# Reshaping a minibinder against a chorismate mutase domain

The starting design is an 83-residue minibinder that lays three helices against a mostly helical surface of its target, a chorismate mutase domain-containing protein from the Patescibacteria group.

Target sequence: MNLKLSTKNMIKTKSELLDEIYNTVHEEIIRMEIAMATLADVPDDKVIETVVKKSPLGAREENLTKKDILARYSEDIKKREKVLKIIKSMLNKEL

Starting binder sequence: SSSSERAQIRILLSSLEEIKDSQSYARPRVIIRLIRRKEREEEEESEEEEEEEEEELKRRLDEAEKRQDRRMLSLVKQLKALA

Modelled complex:
Amino acid sequence: MNLKLSTKNMIKTKSELLDEIYNTVHEEIIRMEIAMATLADVPDDKVIETVVKKSPLGAREENLTKKDILARYSEDIKKREKVLKIIKSMLNKEL
Amino acid sequence: SSSSERAQIRILLSSLEEIKDSQSYARPRVIIRLIRRKEREEEEESEEEEEEEEEELKRRLDEAEKRQDRRMLSLVKQLKALA
């Protein structure tokens, strides 16, 4: 089964391609949700990461708290959920 | 493909580009580092062993992220061929 799919990897139906994109994006959501869950017992205001934002005018440090990290994960998840809804709509029209 | 189908594909491609452009700097490897820091506080492991383990984990995560990026790029290329 998998060997036949490997030999046909250059020729996919539209539905097969959409399914693969769906699964790939869904896996990304799952990883983000797991990451958010591991932060559950961390205080909201704890600085988790410091990033340096560079520009032609200089470098600026930005401290990211747990709250900041969770907000960014949530935004990334929402964008991916939009992609999943689009794919589902396309797949439903093919049925 | 029909003009409605091509329009749907273009909408999907636009949404996939939005994901790429907004990818968060709060990646899973940051969370894994926090898990190891919490475990270290409970077990009191040596700092040298922790640095070596963290570097290896970062390398493995960087490789996994590159593979995922290549997979998504391949899928996007195939989707563009339908548009």

On binder helix 1, Leu12 nestles against target Ile86, Ile87 and Met90, while Glu18 forms a salt bridge with target Lys82. Helix 2 sets Ile31 against target Ala35, Leu39 and Tyr73. On helix 3, Leu75 and Leu79 cover target Leu17 and Ile21.

All structures and binding outcomes here are computed predictions, not measurements. Each mutant is built on and compared with the best design so far, called the template.

## 1. P28M

The predicted binding call for P28M is a loss. Binder Pro28, in helix 2, only grazes target Tyr73, whereas methionine rests against it and adds a backbone hydrogen bond. Elsewhere, the bridge to target Lys82 disappears and binder Ile31 leaves target Ala35, which may outweigh the local gain.

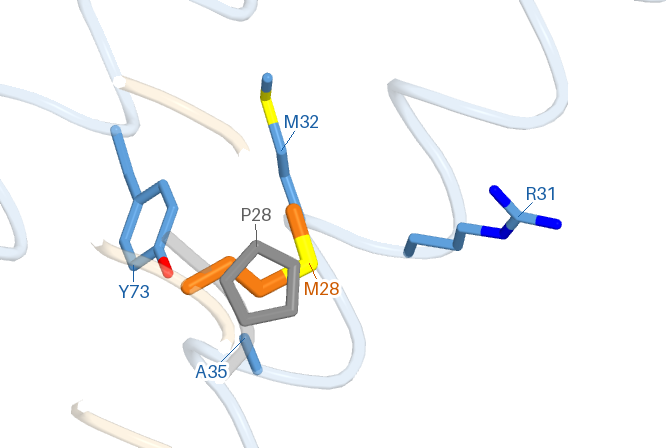
P28M beside target Arg31, Met32, Ala35 and Tyr73, with the old side chain gray, the new one orange and target residues blue. Here and below, any dashes link polar atoms that lie close in one sampled model; the text follows the consensus of the predictions, so the two can differ.

## 2. L75Y

For the binder carrying L75Y, modeled association is on par with the template. The tyrosine keeps leucine's contacts with target Leu17, Glu20 and Ile21 and extends to Thr24. Binder Leu16 loses target Ile21, possibly offsetting that reach. The mutation is not kept.

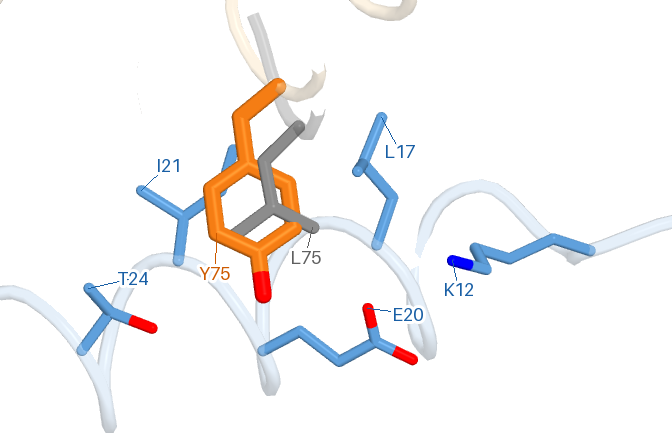
L75Y with target Leu17, Glu20, Ile21 and Thr24.

## 3. R71S+Q78N

The computed effect of R71S+Q78N on binding is detrimental. In helix 3, Arg71 hydrogen-bonds to target Thr24 and pairs with target Glu27, and the short serine does neither. Asn78 still meets target Leu17 as glutamine did, so position 71 is the likelier cause.

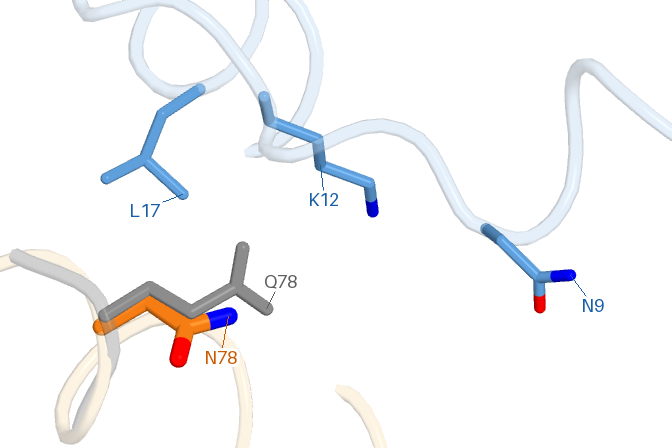
Q78N with target Asn9, Lys12 and Leu17.

## 4. E18R+R27T

According to the prediction, E18R+R27T makes the binder worse at holding the target. Reversing the charge at binder position 18 removes the bridge to target Lys82 and puts a positive group near target Lys79, a plausible penalty. Binder position 27 only brushes target Tyr73 with either side chain.

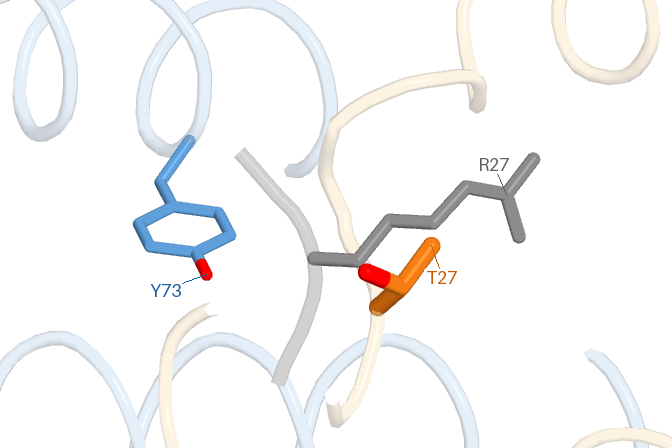
R27T beside target Tyr73.

## 5. P28I+V30H

With P28I+V30H, the binder's predicted hold loosens. Ile28 leans on target Met32 and Tyr73, where proline made little contact, while binder position 30 finds no lasting partner before or after. The binder shifts and its Ile31 loses target Ala35, suggesting that the new packing disturbs how helix 2 sits.

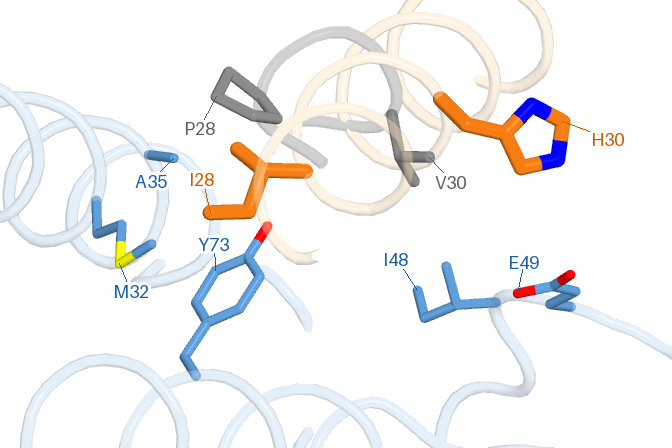
P28I+V30H with target Met32, Ala35, Ile48, Glu49 and Tyr73.

## 6. I31V+R71K+L75Y

The I31V+R71K+L75Y mutant is predicted to be a stronger binder than the template. The smaller Val31 keeps target Ala35 but gives up Leu39 and Tyr73. Lys71 trades arginine's polar bonds for packing against target Thr24, which Tyr75 also reaches. Binder Ser22 gains a hydrogen bond to target Arg80, while binder Leu16 loses target Ile21.

These mixed changes do not clearly explain the gain. Since L75Y alone was neutral, the accompanying mutations appear to matter. All three enter the template.

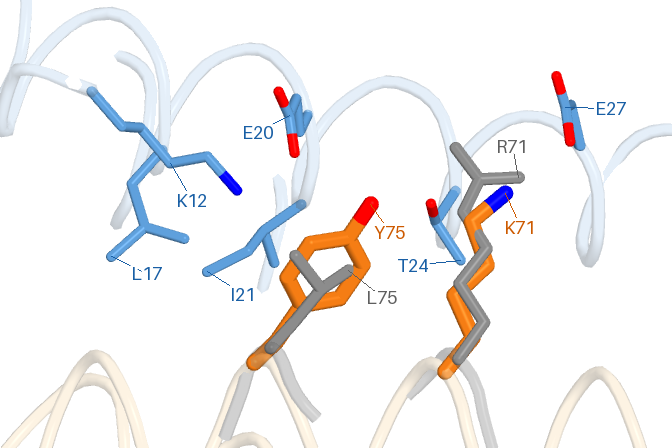
R71K+L75Y with target Leu17, Glu20, Ile21, Thr24 and Glu27.

## 7. K38R

The modeled binding call for K38R is no change. In this template, Lys38 of helix 2 has no stable partner. Arginine bridges to target Asp41, and binder Arg27 pairs with target Glu49. Such bridges may earn little because water competes for the charges. Lys38 stays.

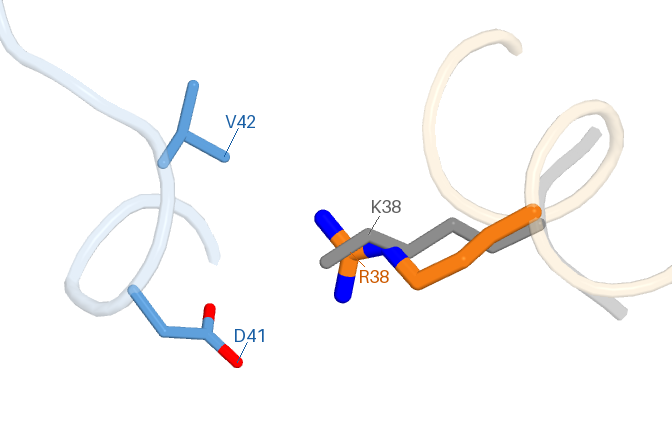
K38R beside target Asp41 and Val42.

## 8. S15I+E18L+Q23P

For the binder carrying S15I+E18L+Q23P, predicted association is strongly disfavored relative to the template. Ile15 adds packing against target Lys82 and Val83, but Leu18 cannot keep the Lys82 bridge. Position 23 makes little contact either way, though proline could constrain the backbone where helix 2 begins. Binder Ser22 also loses target Arg80, and binder Leu12 loses target Met90. No single mutation can be assigned the blame.

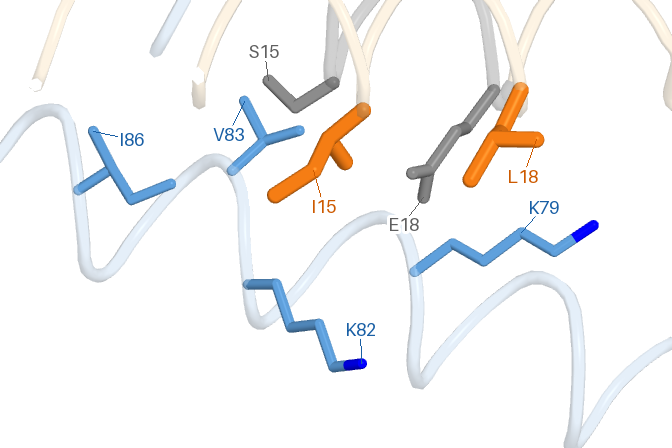
S15I+E18L with target Lys79, Lys82, Val83 and Ile86.

## 9. I35L

The expected effect of I35L on binding is neutral. Neither isomer at this helix 2 position engages the target consistently here, and a new hydrogen bond from binder Tyr75 to target Glu20 brings no evident benefit. The template is unchanged.

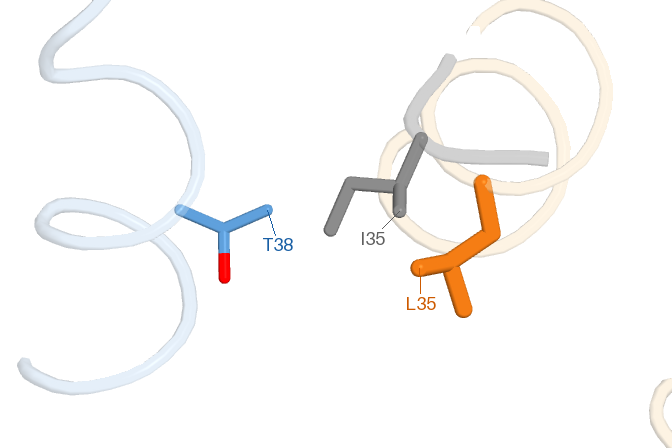
I35L beside target Thr38.

## 10. Y75L

According to the prediction, Y75L leaves the binder worse at holding the target. Leucine no longer reaches target Thr24, and binder Ile11 loses target Ile86, although binder Leu16 regains target Ile21. This reversion isolates the tyrosine: neutral in the starting design, it is useful alongside binder Val31 and Lys71, and it stays.

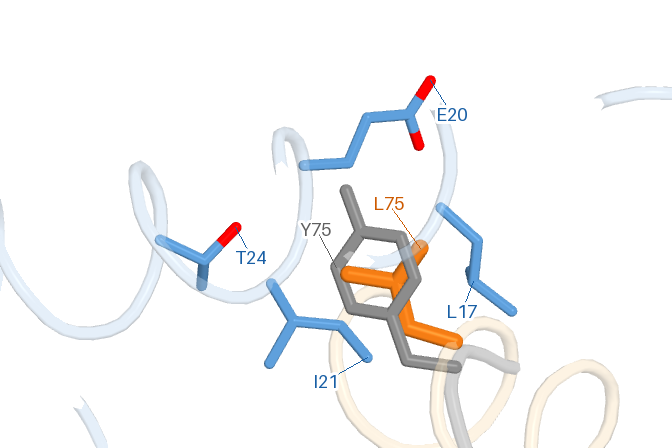
Y75L with target Leu17, Glu20, Ile21 and Thr24.

## 11. Q8L+E18D+I19M

With Q8L+E18D+I19M, the modeled hold on the target loosens. Along helix 1, Leu8 keeps glutamine's contact with target Met90, and Met19 retains target Arg80 while exchanging Lys79 for Val25 and Val83. Asp18 lies against target Lys79 without bridging to Lys82. Its shorter acidic side chain may lack the reach, though the other mutations could contribute.

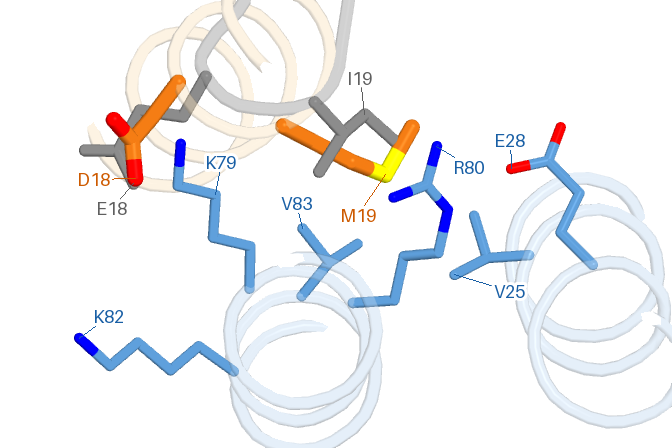
E18D+I19M with target Val25, Lys79, Arg80, Lys82 and Val83.

## 12. L34F

The L34F mutant is computed to be a stronger binder than the template. Leu34 of helix 2 only skims target Leu39, whereas phenylalanine settles among target Leu39, Val42, Lys46 and Ile48. The broad ring probably fills a largely nonpolar patch that leucine leaves open. Helix 2 also gains contacts with target Glu49, Arg72 and Tyr73, while binder Ser22 loses its bond to target Arg80. Phe34 is carried forward.

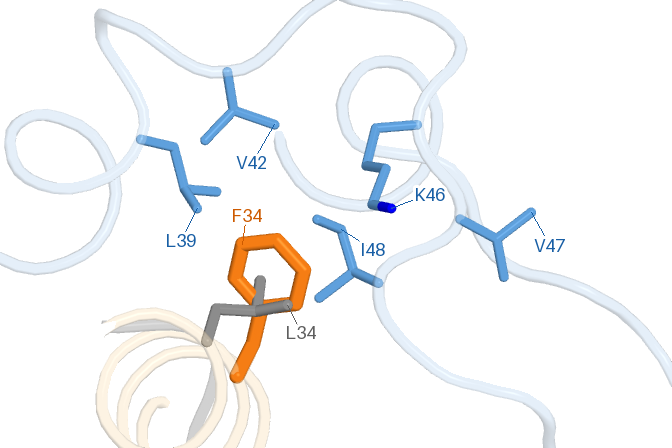
L34F with target Leu39, Val42, Lys46 and Ile48.

## 13. Y75L+L79A

The predicted binding call for Y75L+L79A is a large loss. Leu75 gives up target Leu17 and the hydrogen bond that tyrosine now makes to target Thr24. Ala79 scarcely reaches target Leu17 and Ile21, which leucine covered. Shrinking both helix 3 residues likely uncovers this hydrophobic patch, even though binder Leu16 returns to target Ile21.

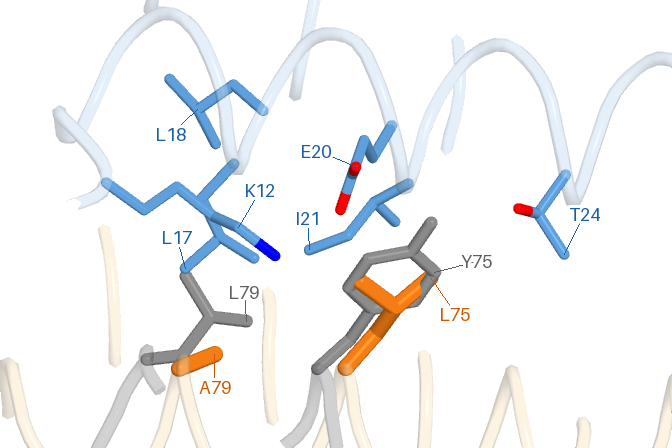
Y75L+L79A with target Leu17, Leu18, Glu20, Ile21 and Thr24.

## 14. I11F

For the binder carrying I11F, computed association matches the template. Either side chain at this helix 1 position meets target Ile86, so the ring finds no new partner. Binder Tyr75 loses its hydrogen bond to target Thr24 at no apparent cost. Ile11 stays.

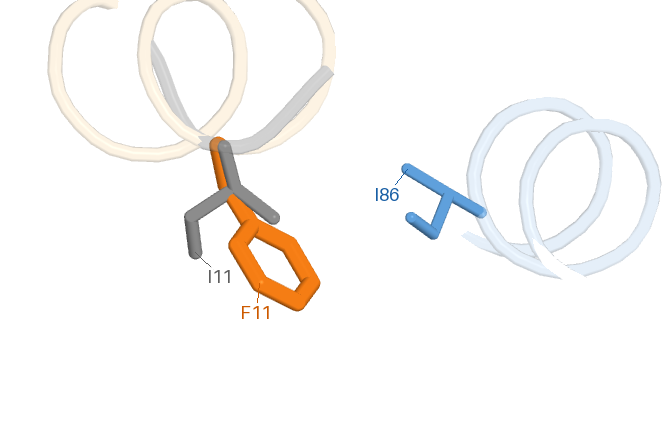
I11F beside target Ile86.

## 15. P28M+A83L

The predicted effect of P28M+A83L on binding is favorable. Met28, like proline, makes only glancing contact, and the binder's terminal position 83 has no lasting partner as alanine or leucine. Helix 2 rearranges its contacts instead. Binder Tyr25 hydrogen-bonds to target Arg31, and binder Arg27 lies along target Ile69 and Arg72, giving up its backbone bond to Tyr73. Binder Ala26 leaves target Arg72 and Tyr73.

Removing proline may permit this adjustment, but P28M alone hurt the starting design, so neither mutation earns sole credit. Both join the template.

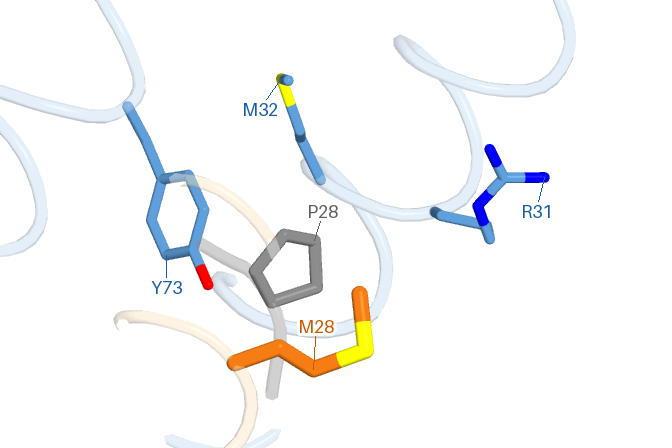
P28M with target Arg31, Met32 and Tyr73.

## 16. F34L

According to the model, F34L makes the binder worse at holding the target. Leucine retains target Ile48 but loses Leu39, Val42 and Lys46, and binder Ile35 also slips off target Leu39. This supports the idea that the patch needs the ring's breadth.

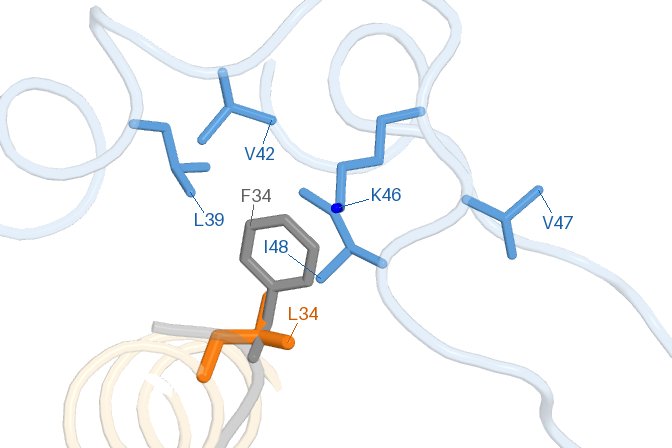
F34L with target Leu39, Val42, Lys46 and Ile48.

## 17. S4A+E54D

With S4A+E54D, the expected hold is unchanged. Neither position 4 in helix 1 nor position 54 in helix 3 engages the target steadily, before or after. Binder Ile35 loses target Leu39 without evident penalty. The template stands.

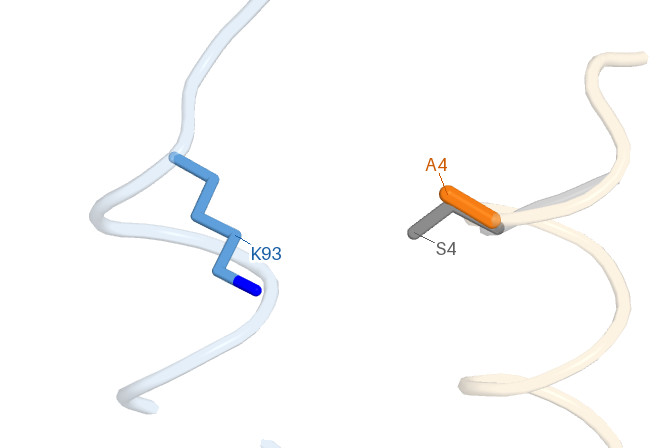
S4A with target Lys93.

## 18. I11A+S14A+R37K

The I11A+S14A+R37K mutant is no different from the template in predicted binding. Ala11 largely withdraws from target Ile86, while binder positions 14 and 37 remain without regular partners. Binder Ser15 gains target Val83, but binder Tyr25 and Ile35 lose target Arg31 and Leu39, respectively. Those contacts seem dispensable or compensated. The mutations are not kept.

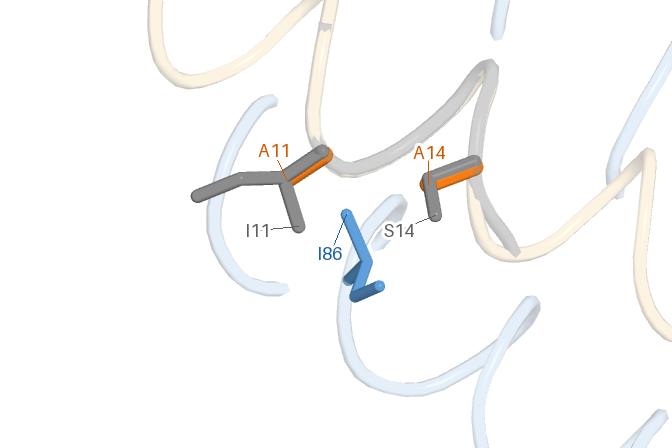
I11A+S14A with target Ile86.

## The final design and what the target wants

The best design is mutant 15, which carries P28M+I31V+L34F+R71K+L75Y+A83L. It is predicted to bind far better than the start, with a confidently modeled interface.

Final binder sequence: SSSSERAQIRILLSSLEEIKDSQSYARMRVVIRFIRRKEREEEEESEEEEEEEEEELKRRLDEAEKRQDRKMLSYVKQLKALL

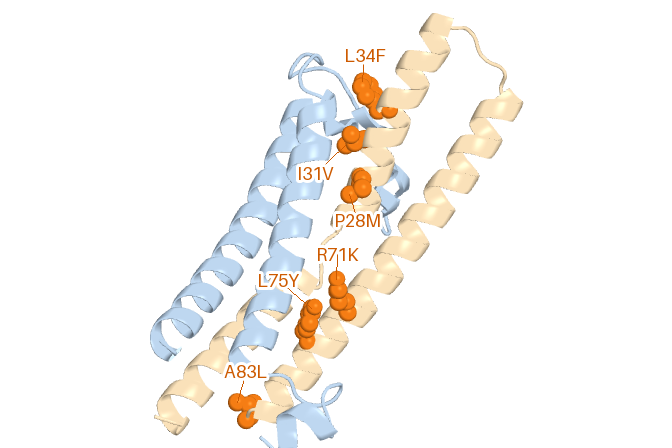
The final complex, with the target pale blue, the binder pale orange and side chains that differ from the start as orange spheres.

The predictions favor large side chains over the target's nonpolar patches. The clearest cases are binder Phe34, against target Leu39, Val42, Lys46 and Ile48, and binder Tyr75, which joins Leu79 over target Leu17 and Ile21. The tyrosine's advantage appears in the company of binder Val31 and Lys71. Likewise, binder Met28 is favored only as tested with Leu83 in a later template.

On helix 1, the favored designs keep Leu12, never itself varied, against target Ile86, Ile87 and Met90, and Glu18 paired with target Lys82. Every mutant replacing that glutamate fares worse, although each carries other mutations too.

The predictions argue against shrinking binder Phe34 or the Tyr75 and Leu79 pair and, less certainly, against replacing Glu18 or cutting position 71 down to serine. Extra bulk at binder position 11 and an added salt bridge from position 38 bring no predicted gain.